The binder covers a patch of strands and loops on a cupin domain-containing protein, where nonpolar side chains lie among charged groups and exposed backbone.

Target sequence: MLRRLDPERELVTFDGSRIVEVLGRVATDNAAMSVARIVMPAGRGQPLRRNRFHEVLIVVEGSCEVALPTGTLVLRPNDVLELPALTLYAECGGANGCVAWAICTPAFSRDLVEFLA

Starting binder, a minibinder of 86 residues: SDFEKIDLDAFKGKNPEETIKILKEQAEELEFDVKIEKRELEGAVVVKAYVEKDGRKGVVSVTLFTSGIINVTNRYDGTYEEKMFN

Predicted structure:
Amino acid sequence: MLRRLDPERELVTFDGSRIVEVLGRVATDNAAMSVARIVMPAGRGQPLRRNRFHEVLIVVEGSCEVALPTGTLVLRPNDVLELPALTLYAECGGANGCVAWAICTPAFSRDLVEFLA
Amino acid sequence: SDFEKIDLDAFKGKNPEETIKILKEQAEELEFDVKIEKRELEGAVVVKAYVEKDGRKGVVSVTLFTSGIINVTNRYDGTYEEKMFN
């Protein structure tokens, strides 16, 4: 089944990121997985967290910096980052912001996110 | 506002004890009521300063990863600021 971005379903988070879910609990009543497009402003992202879902981030434009206990990763277009459940991380859009897709299994829910900072 | 005067660059290269000292000093200088909490996690230490002045509240959070990376956030009055130090 084809899914399309719906700009009218865009949500803005407290850090200024713009999120459109195309598949998941809200968009399609799917609890098994979610797919969302995220636009991060330059120099901003969500603070330290760990999630009760496995997350895959795919950068399509700009860059994103991800801080981990093991070091910093800079994600560029066509990079794919896998973040297993319960991984501690913080993220920040690069100097020109970042456009990325996030795939979560099970599907994203606010209840599955623990902000630690 | 006084919340924006909190100097987030001051935490670059600091350890948890230095971070706590700096947060207390800035809160005192800016006349904030402050409560500081420290949480040790596997892979990071988080120091949070809950600041309050004139009925308004903010949170400054300093995350010190074991890698040496420091992430600082400040959230107040619908505003959110972030710095990342390598």

Every structure and outcome here is computed, and none has been tested by experiment. Each round edits the baseline, the best design so far.

What does glutamate 82 to glutamine do? In the binder's fifth strand, Glu82 hydrogen-bonds to the backbone of target Gly45.

Result: Computed binding goes up sharply, and Gln82 enters the baseline. It keeps that bond and adds one to the backbone of target Glu91, probably because an amide can donate hydrogen bonds where a carboxylate cannot.

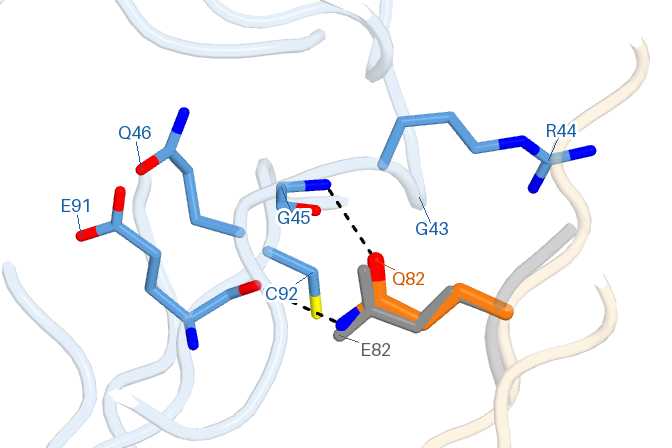
Glutamate 82 to glutamine near target Gly45 and Glu91, with the old side chain gray, the new one orange and target residues blue. Throughout, dashed lines are the polar contacts of just the one model drawn; the text goes by what most predictions agree on, which may be fewer bonds.

How does arginine 39 to lysine fare? This first-strand residue forms a salt bridge with target Glu114, close to the like-charged target Arg50.

Result: The prediction is essentially unchanged, so Arg39 stays. Lysine only grazes target Glu114 and Leu116, suggesting that the bridge contributes little.

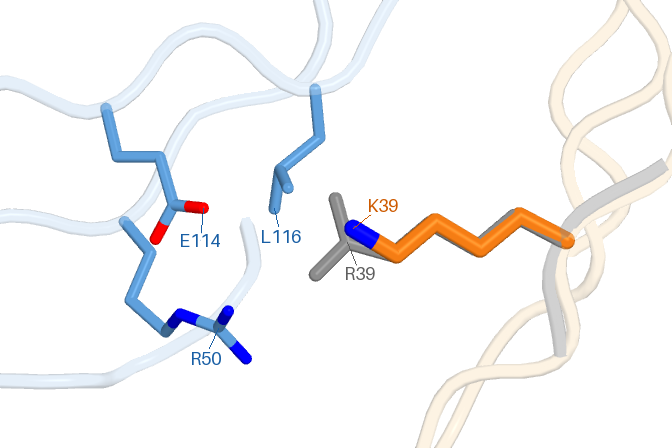
Arginine 39 to lysine beside target Arg50, Glu114 and Leu116.

What about arginine 39 to asparagine with serine 67 to aspartate? Arg39 pairs with target Glu114, while the binder's loop residue Ser67 hydrogen-bonds to the backbone of target Leu68 and Pro69 and rests against Thr70.

Result: The pair comes out far behind in the prediction. Asn39 makes no lasting contact, and Asp67 shifts to target Gly71 and Thr72. Displacing the loop may be costly, but the edits cannot be separated.

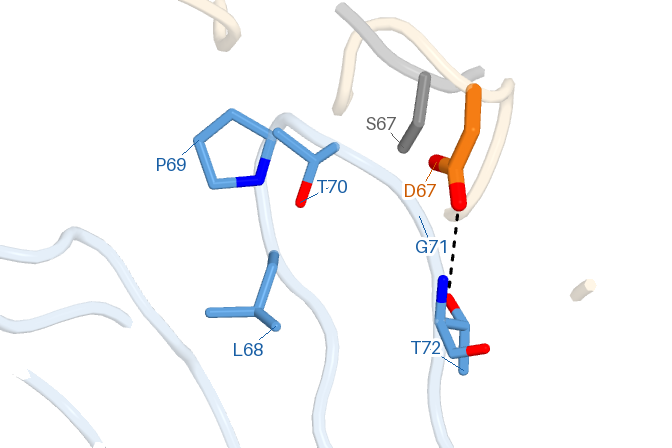
Serine 67 to aspartate along target Leu68 through Thr72.

Next door, what does threonine 66 to serine do? Binder Thr66 hydrogen-bonds to the backbone of target Pro69.

Result: Computed binding holds about level, and the baseline stands. Serine makes the same bond, so the methyl group seems dispensable.

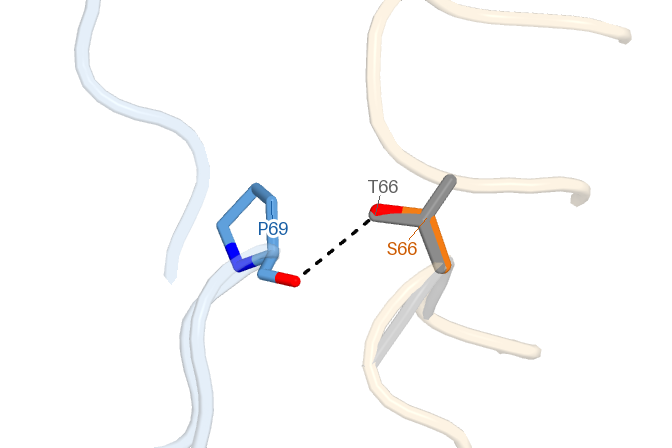
Threonine 66 to serine beside target Pro69.

What follows from phenylalanine 65 to glutamate? From the binder's third strand, Phe65 lies against target Leu48, Ala67, Leu68, Pro69, Tyr89 and Ala90.

Result: The variant underperforms badly in silico. The model cannot place it reliably, plausibly because a charge suits this nonpolar patch so poorly.

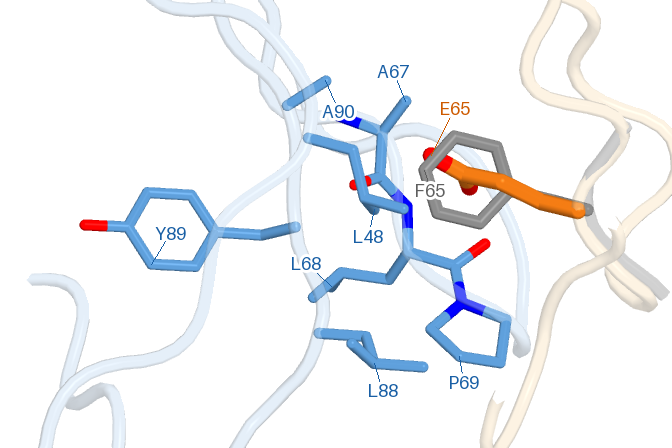
Phenylalanine 65 to glutamate, overlaid on the baseline pose, near target Leu48, Leu68 and Ala90.

And phenylalanine 65 to leucine? This swaps the ring covering that patch for a smaller nonpolar group.

Result: Computed binding goes down. Leucine still meets target Ala67, Leu68 and Pro69 but misses Leu48, Tyr89 and Ala90, so reach appears to matter along with hydrophobicity.

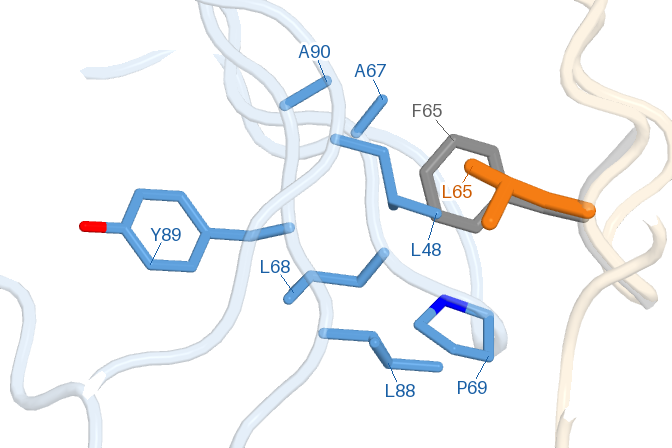
Phenylalanine 65 to leucine among target Leu48, Ala67, Leu68 and Pro69.

What happens with phenylalanine 65 to tyrosine plus alanine 44 to valine? Phe65 spans the same patch, and Ala44, in the binder's second strand, just brushes target Leu88.

Result: This design falls far behind in the prediction. Val44 meets target Leu48, Tyr65 keeps only target Leu48, Ala67 and Leu68, and binder Ser67 loses its hold. Added bulk from either edit could be responsible.

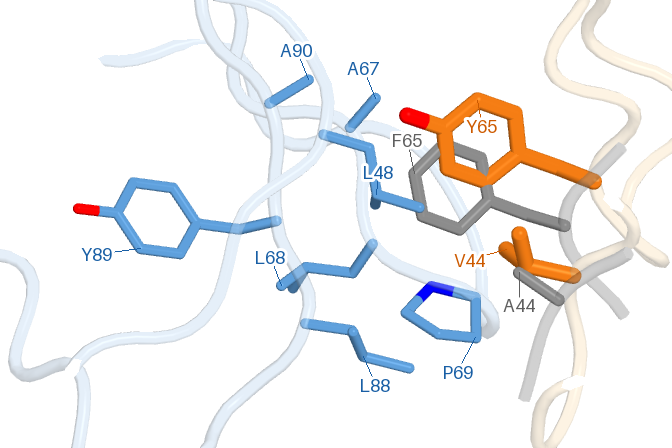
Phenylalanine 65 to tyrosine and alanine 44 to valine around target Leu48, Leu68 and Leu88.

How does threonine 66 to serine behave alongside asparagine 71 to aspartate? Thr66 bonds to the backbone of target Pro69, and Asn71, in the binder's fourth strand, sits against target Ala90.

Result: The pair outperforms the baseline in silico, and both edits carry forward. Ser66 now hardly meets target Pro69, Asp71 stays against Ala90, and binder Gln82 settles onto target Gly45. Since Ser66 alone was neutral, Asp71 or the combination probably accounts for the gain, though the contacts do not show how.

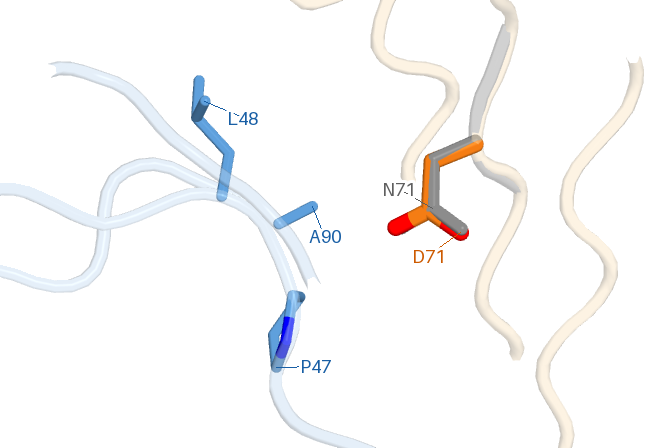
Asparagine 71 to aspartate near target Pro47, Leu48 and Ala90.

What comes of isoleucine 69 to leucine? Ile69, also in the binder's fourth strand, touches target Gly71.

Result: Leucine comes out behind in the prediction. It moves to target Ala67 and Thr72, while binder Ser67 loses target Leu68 and Thr70. Branching farther from the backbone may unsettle the neighbouring loop.

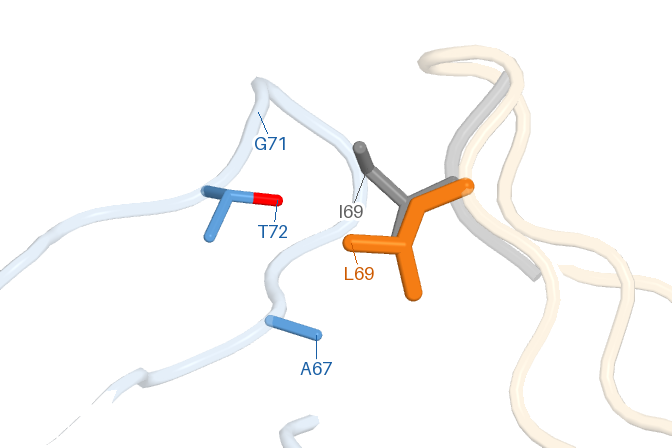
Isoleucine 69 to leucine beside target Ala67, Gly71 and Thr72.

What does methionine 84 to histidine do? Met84, in the binder's fifth strand, lies across target Ala67, Ala90, Glu91 and Cys92.

Result: Computed binding goes down steeply. Histidine retains only Cys92, and binder Asp71 loses target Ala90. A rigid, polar ring probably cannot follow this surface as methionine does.

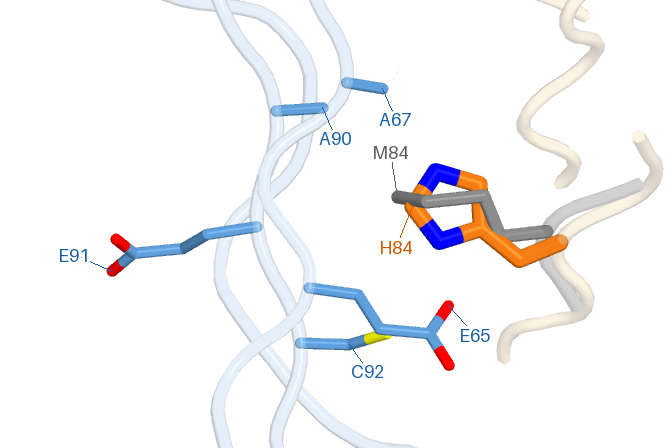
Methionine 84 to histidine near target Ala67, Ala90, Glu91 and Cys92.

What about methionine 84 to glutamate with glutamine 82 to asparagine? Met84 covers the surface just described, and Gln82 bonds to the backbone of target Gly45 and Glu91.

Result: In silico, the pair underperforms by a wide margin. The shorter Asn82 merely skims target Gly43 through Gly45, and Glu84 sits near the like-charged target Glu65. Lost bonds, lost packing and repulsion could all contribute.

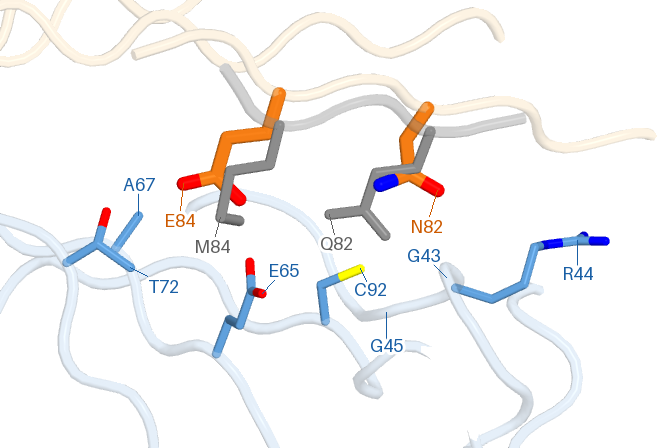
Methionine 84 to glutamate and glutamine 82 to asparagine near target Gly45, Glu65 and Cys92.

How do serine 67 to aspartate and tyrosine 80 to phenylalanine fare together? Ser67 holds target Leu68 through Thr70. Tyr80, in the binder's fifth strand, rests on target Phe14, Asp15 and Arg44, with hydrogen bonds to Arg44 and the Gly45 backbone.

Result: The design lands far behind in the prediction, with no dependable placement. Asp67 also featured in an earlier large drop, so the missing tyrosine hydroxyl cannot be singled out.

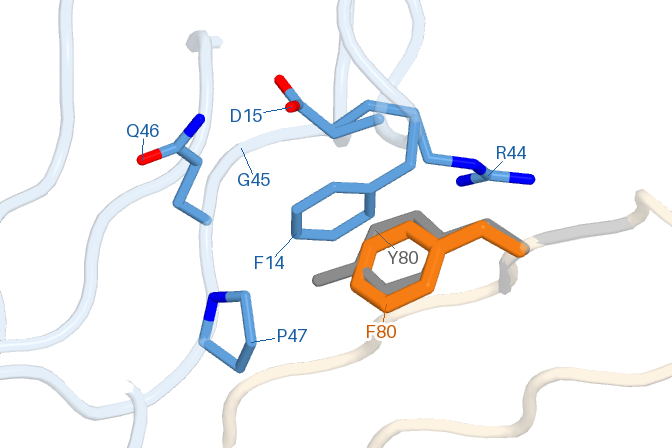
Tyrosine 80 to phenylalanine, overlaid on the baseline pose, near target Phe14, Asp15, Arg44 and Gly45.

What does arginine 39 to lysine do on the present baseline? Arg39 still bridges to target Glu114 near Arg50.

Result: Again computed binding scarcely moves, and arginine remains. Lysine has no persistent target contact, further suggesting that the bridge is optional.

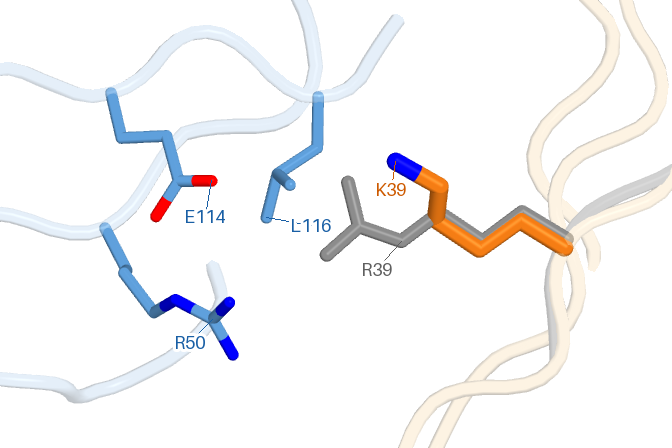
Arginine 39 to lysine with target Arg50, Glu114 and Leu116.

What follows from arginine 75 to aspartate with methionine 84 to arginine? Arg75, in the binder's fourth strand, leans on target Phe14, and Met84 covers target Ala67 and Ala90 through Cys92.

Result: Computed binding goes down a long way. Asp75 loses steady contact. Arg84 still reaches target Ala67, Ala90 and Cys92, but binder Phe65 and Asp71 both lose Ala90. Either the lost Phe14 contact or a bulky charge at 84 may be the cause.

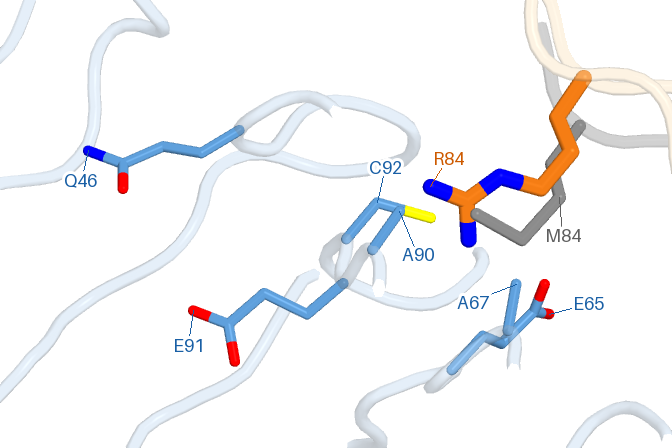
Methionine 84 to arginine near target Glu65, Ala67, Ala90 and Cys92.

And serine 67 to isoleucine? Ser67 bonds to the backbone of target Leu68 and Pro69 and touches Thr70.

Result: The edit underperforms in silico. Isoleucine lies against target Thr70 and Gly71 without either bond, and binder Phe65 loses target Tyr89 and Ala90. As with aspartate, a larger side chain seems to shift the loop.

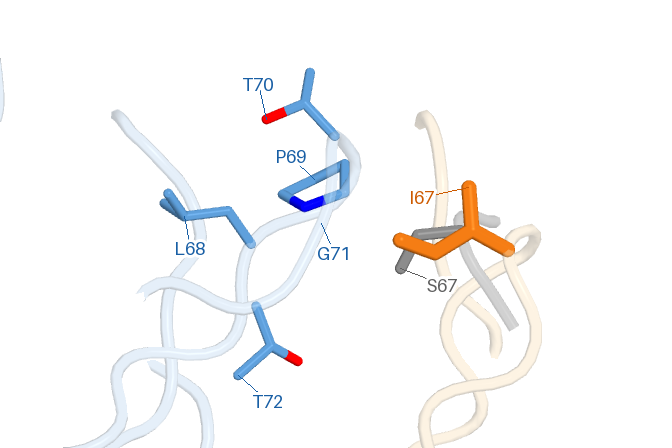
Serine 67 to isoleucine along target Leu68 through Thr72.

What does isoleucine 69 to threonine do? Binder Ile69 touches target Gly71.

Result: Threonine comes out ahead in the prediction and joins the baseline. It hydrogen-bonds to target Thr72, and binder Asn86 gains a bond to target Glu65. Unlike leucine, it keeps isoleucine's branching near the backbone while adding a hydroxyl, which likely suits this polar edge.

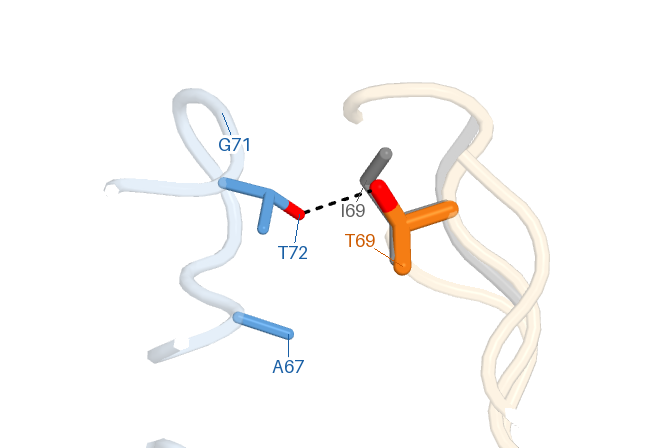
Isoleucine 69 to threonine beside target Ala67, Gly71 and Thr72.

The best design overall carries Ser66, Asp71, Thr69 and Gln82. It comes out far ahead of the start in the prediction, with a confidently modelled interface.

Final sequence: SDFEKIDLDAFKGKNPEETIKILKEQAEELEFDVKIEKRELEGAVVVKAYVEKDGRKGVVSVTLFSSGTIDVTNRYDGTYEQKMFN

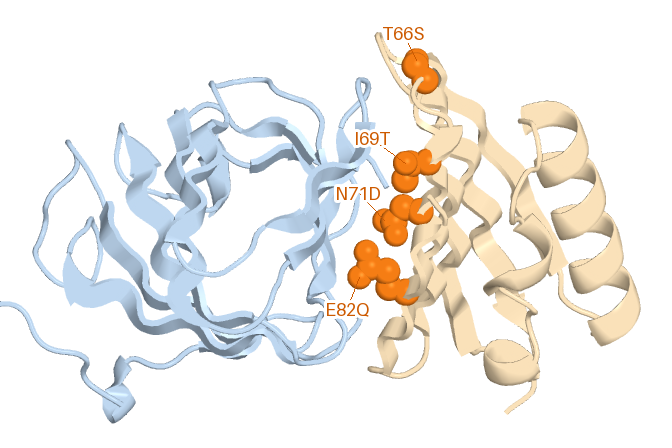
The final complex, with the target pale blue, the binder pale orange and the side chains that differ from the start as orange spheres.

So what does this target want? The predictions favor nonpolar cover from binder Phe65, over the patch running from target Leu48 to Ala90, and from a flexible Met84 beside it. Around these they favor well-placed hydrogen bonds: Gln82 to the backbone of target Gly45 and Glu91, Thr69 to target Thr72, and a small Ser67 against the backbone of target Pro69.

Binder Tyr80 and Arg75 cover target Phe14, and Asp71 accompanies a predicted gain, though none was edited alone. Binder position 39 tolerates lysine, and 66 takes serine or threonine. The predictions argue against a charged or smaller side chain at 65, histidine at 84, leucine at 69 and extra bulk at 67. Charges at 84 also look risky, although they were tried only alongside other edits.